A site rich in methionine and valine side chains, many of them on loops, poses an awkward chemical problem: a binder must cover an irregular, greasy surface without stranding the backbone groups and polar residues scattered through it. The target here was a bacterial lipid/polyisoprenoid-binding YceI-like domain-containing protein, and the starting design was a helical minibinder of 65 residues.

Target sequence: MTASTVQIPGYVVGTWDIDASHSTVGFSVRHMMVSKVRGYFREFSGEITTAEDPTQSRVDATINMDSIDTRQEQRDAHIKSADFFDVGNHTVMTFRSTAVKTDGADWTVEGELTLKGITKPVTLGLELNGFGPDAYGGTRAGFSAKTEISRKEFGVDIDMPMDGGGVVVGDKITVELEIEAVLRTA

Starting binder: SKEEFIEYMLRQMSPEQKRDFYAFLEVYKRVRRGGNERDRRIVELGFLFASPADKELVYLAAELQ

The two are predicted to dock like this:
């Protein structure tokens, strides 16, 4: 039935800090040609609370929007501008989990994403990469997560329709996360 | 060849992408001949998100007119 009693090797109840230096918060978006634009946020933080029942665990994360990096300065400036994310008025993106679910093999994290001042529910597909000791006496956990969001749902309307209604930049943004977290010591 | 490159790039596109690409190409051609401010902004946005290969596709496809 539920998988809340599933054994997770190395699982520890506690509070964890996301290790930004060993984590990535990435995204990509399609446009009307072949390539994708891929970018990353270079500055973020987060806290994970693991519970006795892993499905009662929580995560809260904050991402510095000014840290966006698509490897092209003019594009980064446009994405930060009022035409896109309006970073001057909305300096952070936040995620607060509301549910953690599993059917034994597949995990999901539901939560509220606040982006450009707009809060919407999102669901992250989650893969547990492992729990275990690090080389320095601490405990680390690894996670991979993926979701898709709609830029238009967050008020990012950069559509300049062409004849016949075509658009230059796609609505869906793919988000891919690779997260390491370190167990907080008292 | 130029034609082989264009065909290769177009094969990688979905039908929806091709529709949008051809619409963009027509805007680009209009801008080359003067255009209006709105058309220039559309091209600017498109090229802001385009790779060098995407830009080359537009340039070469426009030359075949």
């Amino acid at each position: 039935m539920t998988a809340s009693t599933v054994q997770i090797p190395g699982y520890v109840v506690g509070t964890w800090d996301i290790d930004a230096s060993h984590s990535t918060v990435g995204f990509s978006v399609r446009h009307m040609m072949v390539s994708k634009v891929r970018g990353y946020f270079r500055e973020f933080s987060g806290e994970i609370t693991t519970a006795e029942d892993p499905t009662q665990s929580r995560v809260d994360a904050t991402i510095n929007m000014d840290s966006i990096d698509t490897r092209q300065e003019q594009r980064d400036a446009h994405i930060k501008s009022a035409d896109f994310f309006d970073v001057g008025n909305h300096t952070v993106m936040t995620f607060r989990s509301t549910a953690v679910k599993t059917d034994g093999a597949d995990w999901t994290v539901e939560g509220e994403l606040t982006l450009k001042g707009i809060t919407k529910p999102v669901t992250l597909g989650l893969e547990l990469n492992g729990f275990g000791p690090d080389a320095y006496g601490g405990t680390r956990a690894g996670f991979s997560a993926k979701t898709e969001i709609s830029r238009k749902e967050f008020g990012v309307d950069i559509d300049m329709p062409m004849d016949g209604g075509g658009v230059v930049v796609g609505d869906k943004i793919t988000v891919e996360l690779e997260i390491e977290a370190v167990l907080r010591t008292a | 060849s130029k034609e082989e490159f264009i065909e290769y790039m177009l094969r990688q596109m979905s039908p929806e992408q091709k529709r949008d690409f051809y619409a963009f190409l027509e805007v680009y051609k209009r801008v080359r001949r003067g255009g209006n401010e709105r058309d220039r902004r559309i091209v600017e946005l498109g090229f802001l998100f385009a790779s060098p290969a995407d830009k080359e596709l537009v340039y070469l496809a426009a030359e075949l007119q």

All structures and binding effects described here were computed, and none was measured. Each mutant was built on and compared with the template, the best design up to that point. Changes always refer to the binder.

Phe21Pro was predicted to impair binding severely. Phe21, in the second helix, had rested against the target's Met33, whereas the mutant could not be placed reliably on the target. Proline removes both the aromatic ring and a backbone NH, so it probably disturbed the helix as well as the contact.

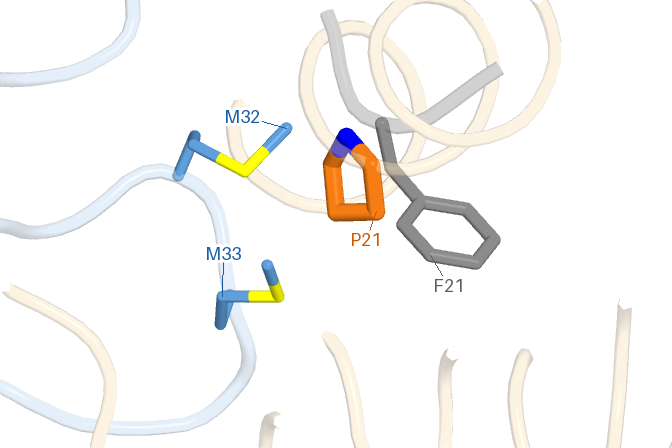
Phe21Pro beside target Met32 and Met33, with the old side chain in gray, the new one in orange and target residues in blue. Each close-up shows one of several predicted models, with close polar atoms joined by dashes; only those that persist from model to model count as bonds in the text.

Asp20Val, in the same helix, was predicted to be tolerated. Valine kept the contact with target Met32 but lost the one with Gly166. The binder's Ala23 and Phe24 gained nonpolar contacts while its Asp54 lost a hydrogen bond to the backbone of target Val34, and these shifts may have cancelled. The template was unchanged.

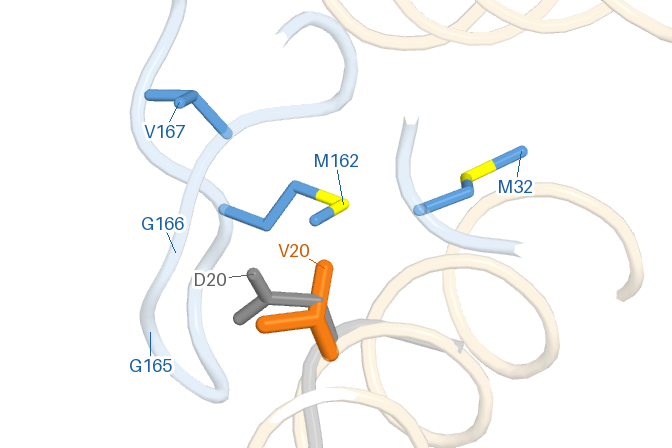
Asp20Val with target Met32, Met162 and Gly165 to Val167.

Phe24Met/Leu45Gln was a poorer predicted binder. Phe24 had lain against target Met32 and Met162, and Leu45, in the third helix, against His78 and Val168. No dependable model of the complex emerged. Losing a ring and putting an amide on a largely nonpolar surface could each have hurt, but their effects could not be separated.

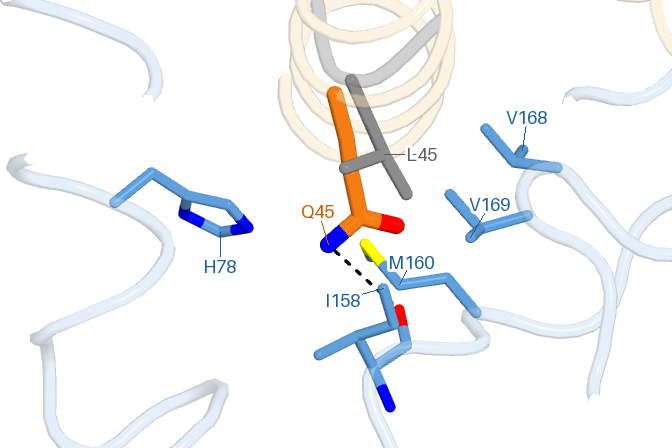
The Leu45Gln change among target His78, Ile158, Met160, Val168 and Val169.

Met13Tyr/Arg38Lys was computed to be unfavorable. In the loop after the first helix, tyrosine still met target Met33 and Val34. In the third helix, however, lysine lost arginine's hydrogen bond to the backbone of target Pro161 and only grazed that loop. The binder's Met9 also left Val34, and its Gln17 and Asp54 lost their bonds to the backbone of Met33 and Val34. Either change could have been responsible.

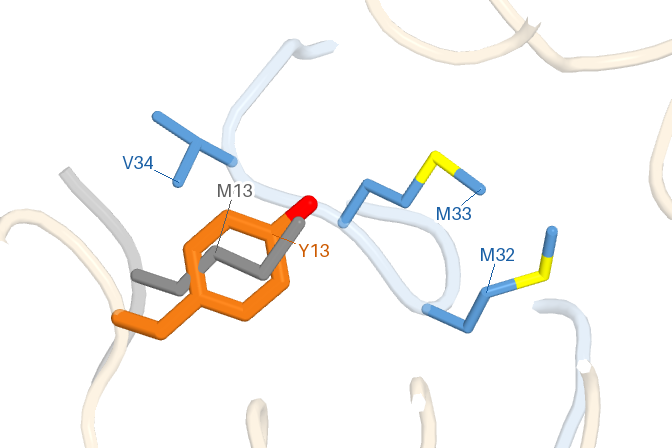
The Met13Tyr change next to target Met32, Met33 and Val34.

Phe49Met left predicted binding about the same and was not kept. At the end of the third helix, methionine preserved the backbone hydrogen bond to target His31 and the contacts with His31, Val37 and Val169. It lost touch with Arg75, while the binder's Arg41 gained a salt bridge to target Asp83. A flexible nonpolar side chain could apparently stand in for the ring.

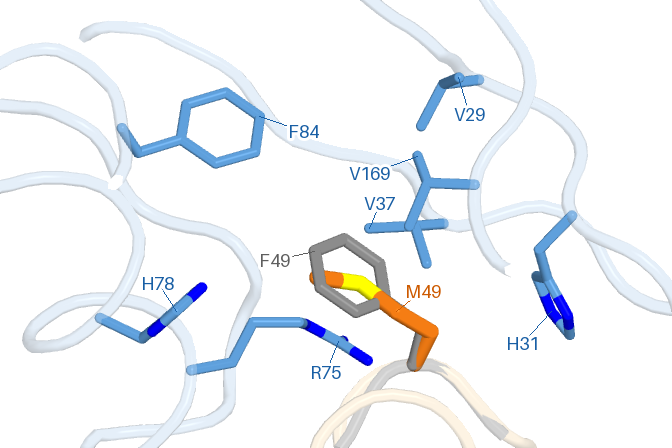
Phe49Met surrounded by target Val29, His31, Val37, Arg75, His78, Phe84 and Val169.

Ala50Phe was predicted to improve binding. Alanine, in the loop after the third helix, had scarcely reached target His31 and Met33; phenylalanine engaged both, along with Met32 and Val168. The binder's Phe24 also picked up Val168, and its Leu45 picked up Met160. Filling this space with a ring seems to have outweighed the loss of the Arg30 salt bridge to target Asp163 and of contacts from Met9 and Asp20. This mutant became the template.

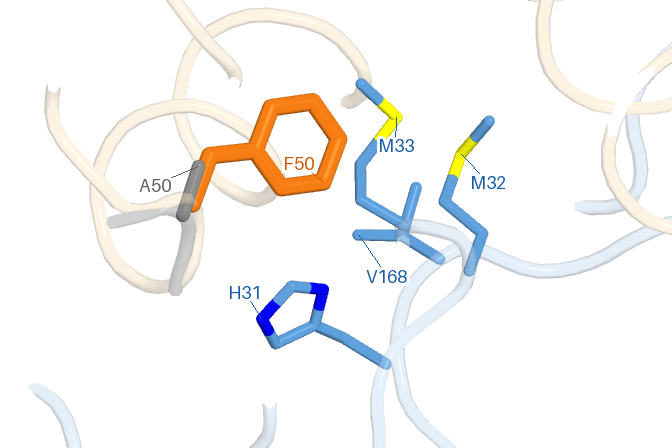
Ala50Phe with target His31, Met32, Met33 and Val168.

Leu48Gln/Asp54Glu was computed to be neutral. Glutamine, in the third helix, gave up leucine's contact with target Gln74 but formed a hydrogen bond to His78. Glutamate, in the fourth helix, kept aspartate's contacts with target Met33 and Ser35 and added hydrogen bonds to His31 and the backbone of Val34 and Ser35. The binder's Leu45 and Phe49 gained target Phe84, while Phe50 lost Val168. The extra hydrogen bonds brought no net predicted gain, and the pair was not adopted.

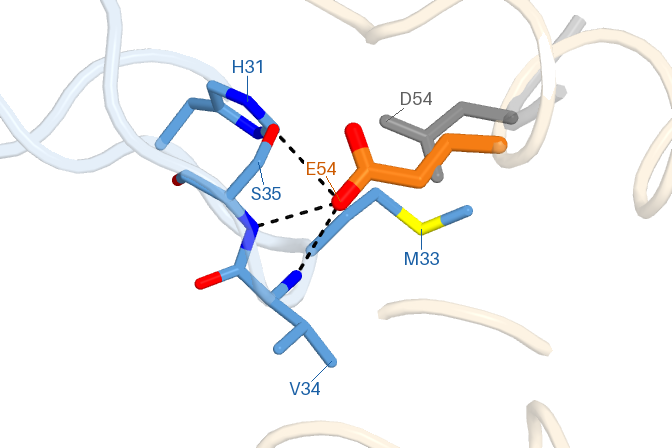
The Asp54Glu change facing target His31, Met33, Val34 and Ser35.

Arg19Lys made little difference to predicted binding, and the template stood. Both side chains, on the second helix, merely brushed target Gly164, so exchanging one positive charge for another altered little.

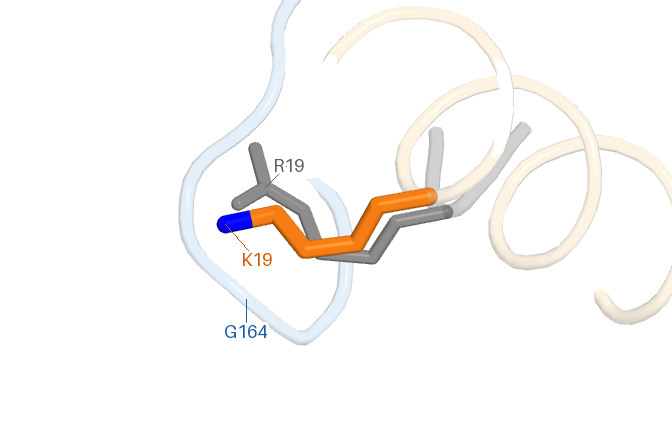
Arg19Lys near target Gly164.

Ala23Ile was predicted to be damaging. Isoleucine kept alanine's contact with target Met162 and added one with Gly164, so the contacts alone did not explain the result. A bulky, beta-branched side chain may fit poorly where the second helix runs close to this glycine-rich loop.

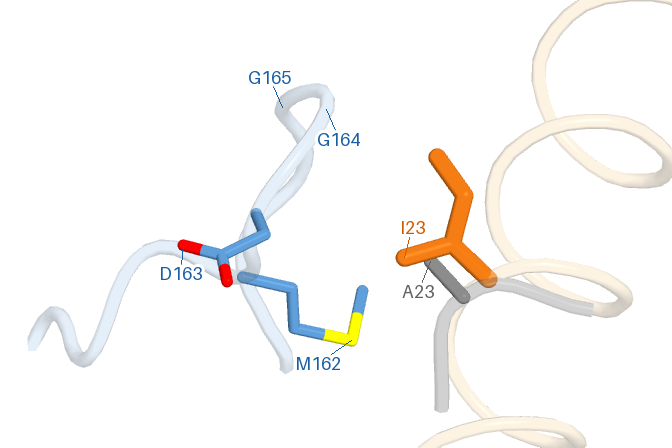
Ala23Ile against target Met162, Asp163, Gly164 and Gly165.

Gln17Val was also computed to be unfavorable. Glutamine had reached from the second helix to hydrogen-bond with the backbone of target Met33. Valine, shorter and without a polar group, only skimmed Met32, and the binder's Met13 lost its contact with Met33. The amide probably helped hold this part of the binder to the target loop.

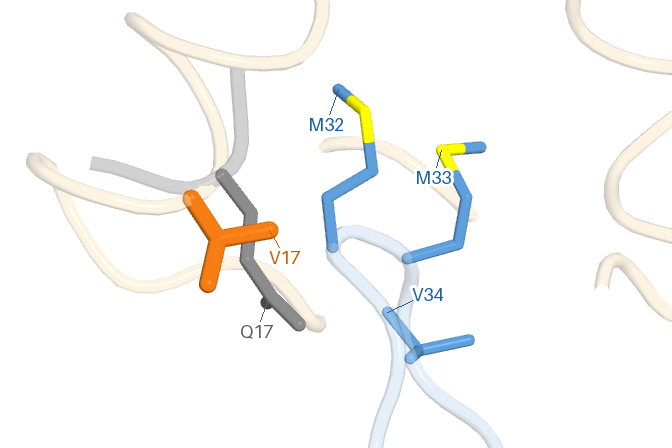
Gln17Val beside target Met32, Met33 and Val34.

Arg19Gln was predicted to be tolerated, without displacing the template. Glutamine was as marginal a neighbor of target Gly164 as arginine had been, suggesting that the positive charge contributed little there.

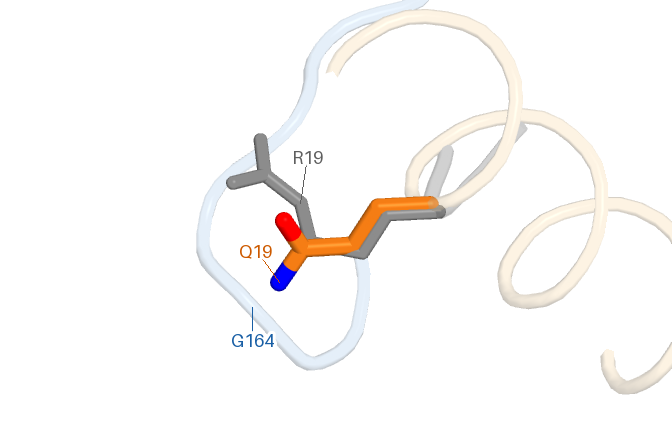
Arg19Gln near target Gly164.

Phe49Trp was a better predicted binder. Tryptophan retained phenylalanine's contacts with target His31, Val37, Arg75 and Val169, and the backbone hydrogen bond to His31, while extending to Val29, Ile79 and Phe84. The binder's Asp20 also gained a hydrogen bond to the backbone of target Gly166. The indole appears to have filled a hydrophobic pocket that phenylalanine and methionine only partly occupied. It joined Phe50 in the template.

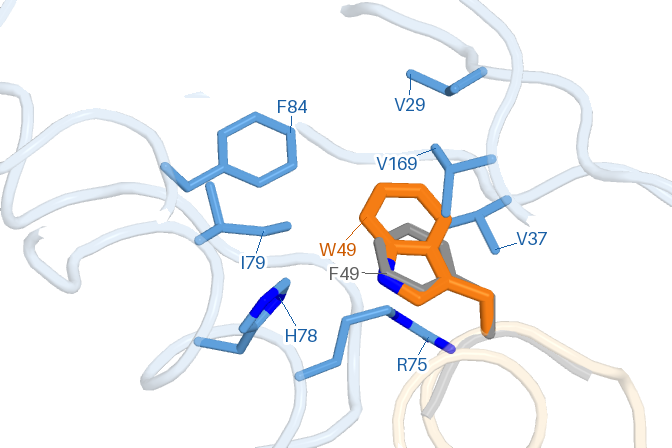
Phe49Trp among target Val29, Val37, Arg75, His78, Ile79, Phe84 and Val169.

Ala53Ser/Asp54Glu was predicted to be advantageous, and both changes entered the template. Position 53, in the fourth helix, made no lasting contact with the target as either residue. Glutamate kept the Met33 contact and Ser35 hydrogen bond and added bonds to the backbone of target Val34 and Ser35, plausibly through its longer reach. Neither change was tested alone, however, and Asp54Glu had been part of a neutral pair on an earlier template, so the credit could not be assigned.

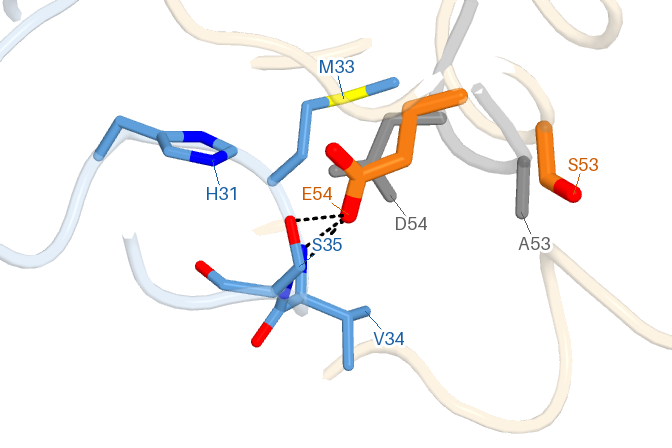
Ala53Ser/Asp54Glu with target His31, Met33, Val34 and Ser35.

Arg19Lys, made on this newer template, again left predicted binding essentially unchanged and was not kept. Lysine, like arginine, stayed at the fringe of target Gly164.

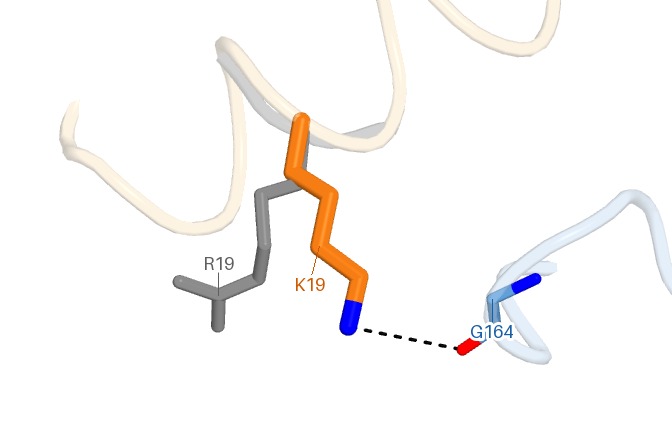
Arg19Lys and the nearby target Gly164.

Leu57Phe was computed to be neutral. The ring, on the fourth helix, made fuller contact with target Met33 than leucine had, but the binder's Asp20 lost its contact with Met32. The added bulk may simply have traded one contact for another, and leucine stayed.

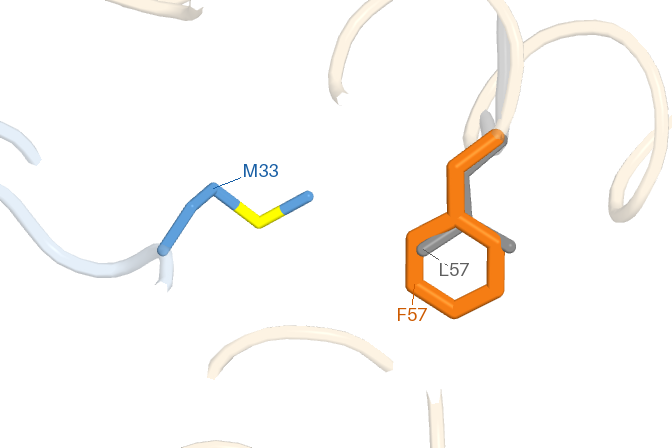
Leu57Phe next to target Met33.

Phe50Glu was predicted to be severely damaging. Glutamate still touched target His31 and Met33 but lost Met32, and the binder's Leu45 lost Met160. The salt bridge from Arg30 to target Asp163 returned without rescuing the design. Putting a carboxylate among methionines probably carried a desolvation cost on top of the loss of the ring.

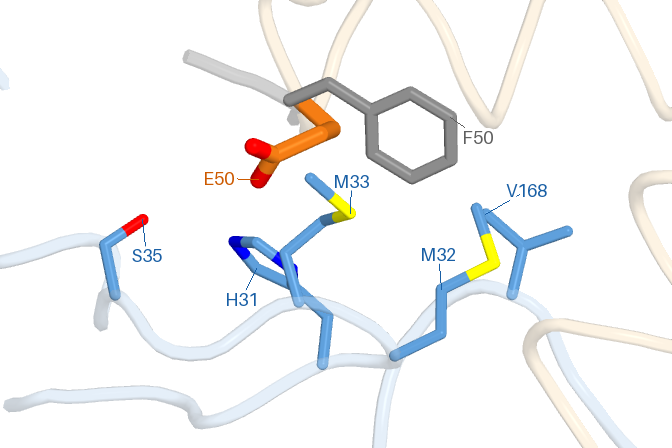
Phe50Glu with target His31, Met32, Met33, Ser35 and Val168.

Leu57Lys/Val58Leu was a far poorer predicted binder. Both original residues, in the fourth helix, had lightly touched target Met33, and neither replacement kept a stable contact. The binder's Met13 gained target Val34 and its Glu54 gained a hydrogen bond to His31, so the contacts hardly accounted for so large a drop. A charge near Met33 or disturbed packing within the binder might have been the cause, but neither change was isolated.

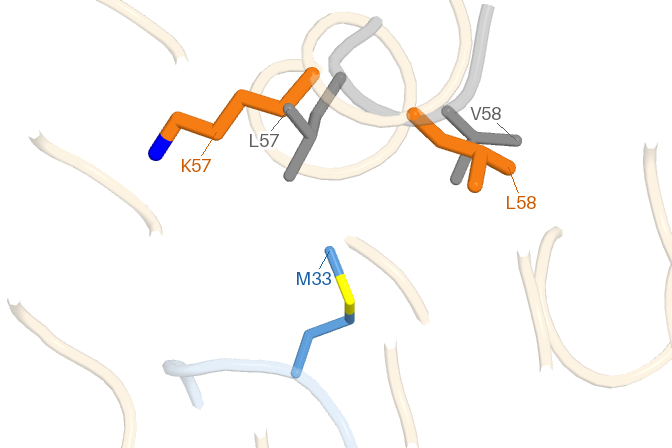
Leu57Lys/Val58Leu beside target Met33.

The best design overall carried Phe49Trp/Ala50Phe/Ala53Ser/Asp54Glu. It was a much better predicted binder than the starting design, and its interface was modelled with confidence.

Final binder: SKEEFIEYMLRQMSPEQKRDFYAFLEVYKRVRRGGNERDRRIVELGFLWFSPSEKELVYLAAELQ

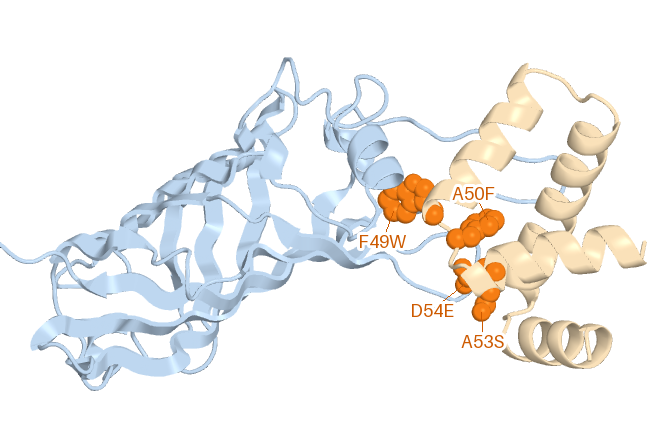
The final complex, with the target in pale blue, the binder in pale orange and side chains that differ from the start as orange spheres.

For this target, the predictions favor two adjacent aromatic residues on the binder: tryptophan at 49, in the pocket lined by target Val29, Val37, Ile79, Phe84 and Val169, and phenylalanine at 50, against His31, Met32 and Met33. Around them, the binder's Phe21, Phe24, Val27, Ile42 and Leu45 provide nonpolar cover for the methionine-rich loops, although most were not tested individually. The favored polar residues are long enough to reach exposed target backbone: Gln17 to Met33 and, on evidence from paired changes only, Arg38 to Pro161 and Glu54, accompanied by Ser53, to Val34 and Ser35. Alanine is preferred to isoleucine at 23, whereas positions 19 and 20 appear permissive and the salt bridge to target Asp163 dispensable. The predictions argue against proline at 21, valine at 17 and a carboxylate at 50, and, less certainly, against polar or charged replacements for Leu45 and Leu57.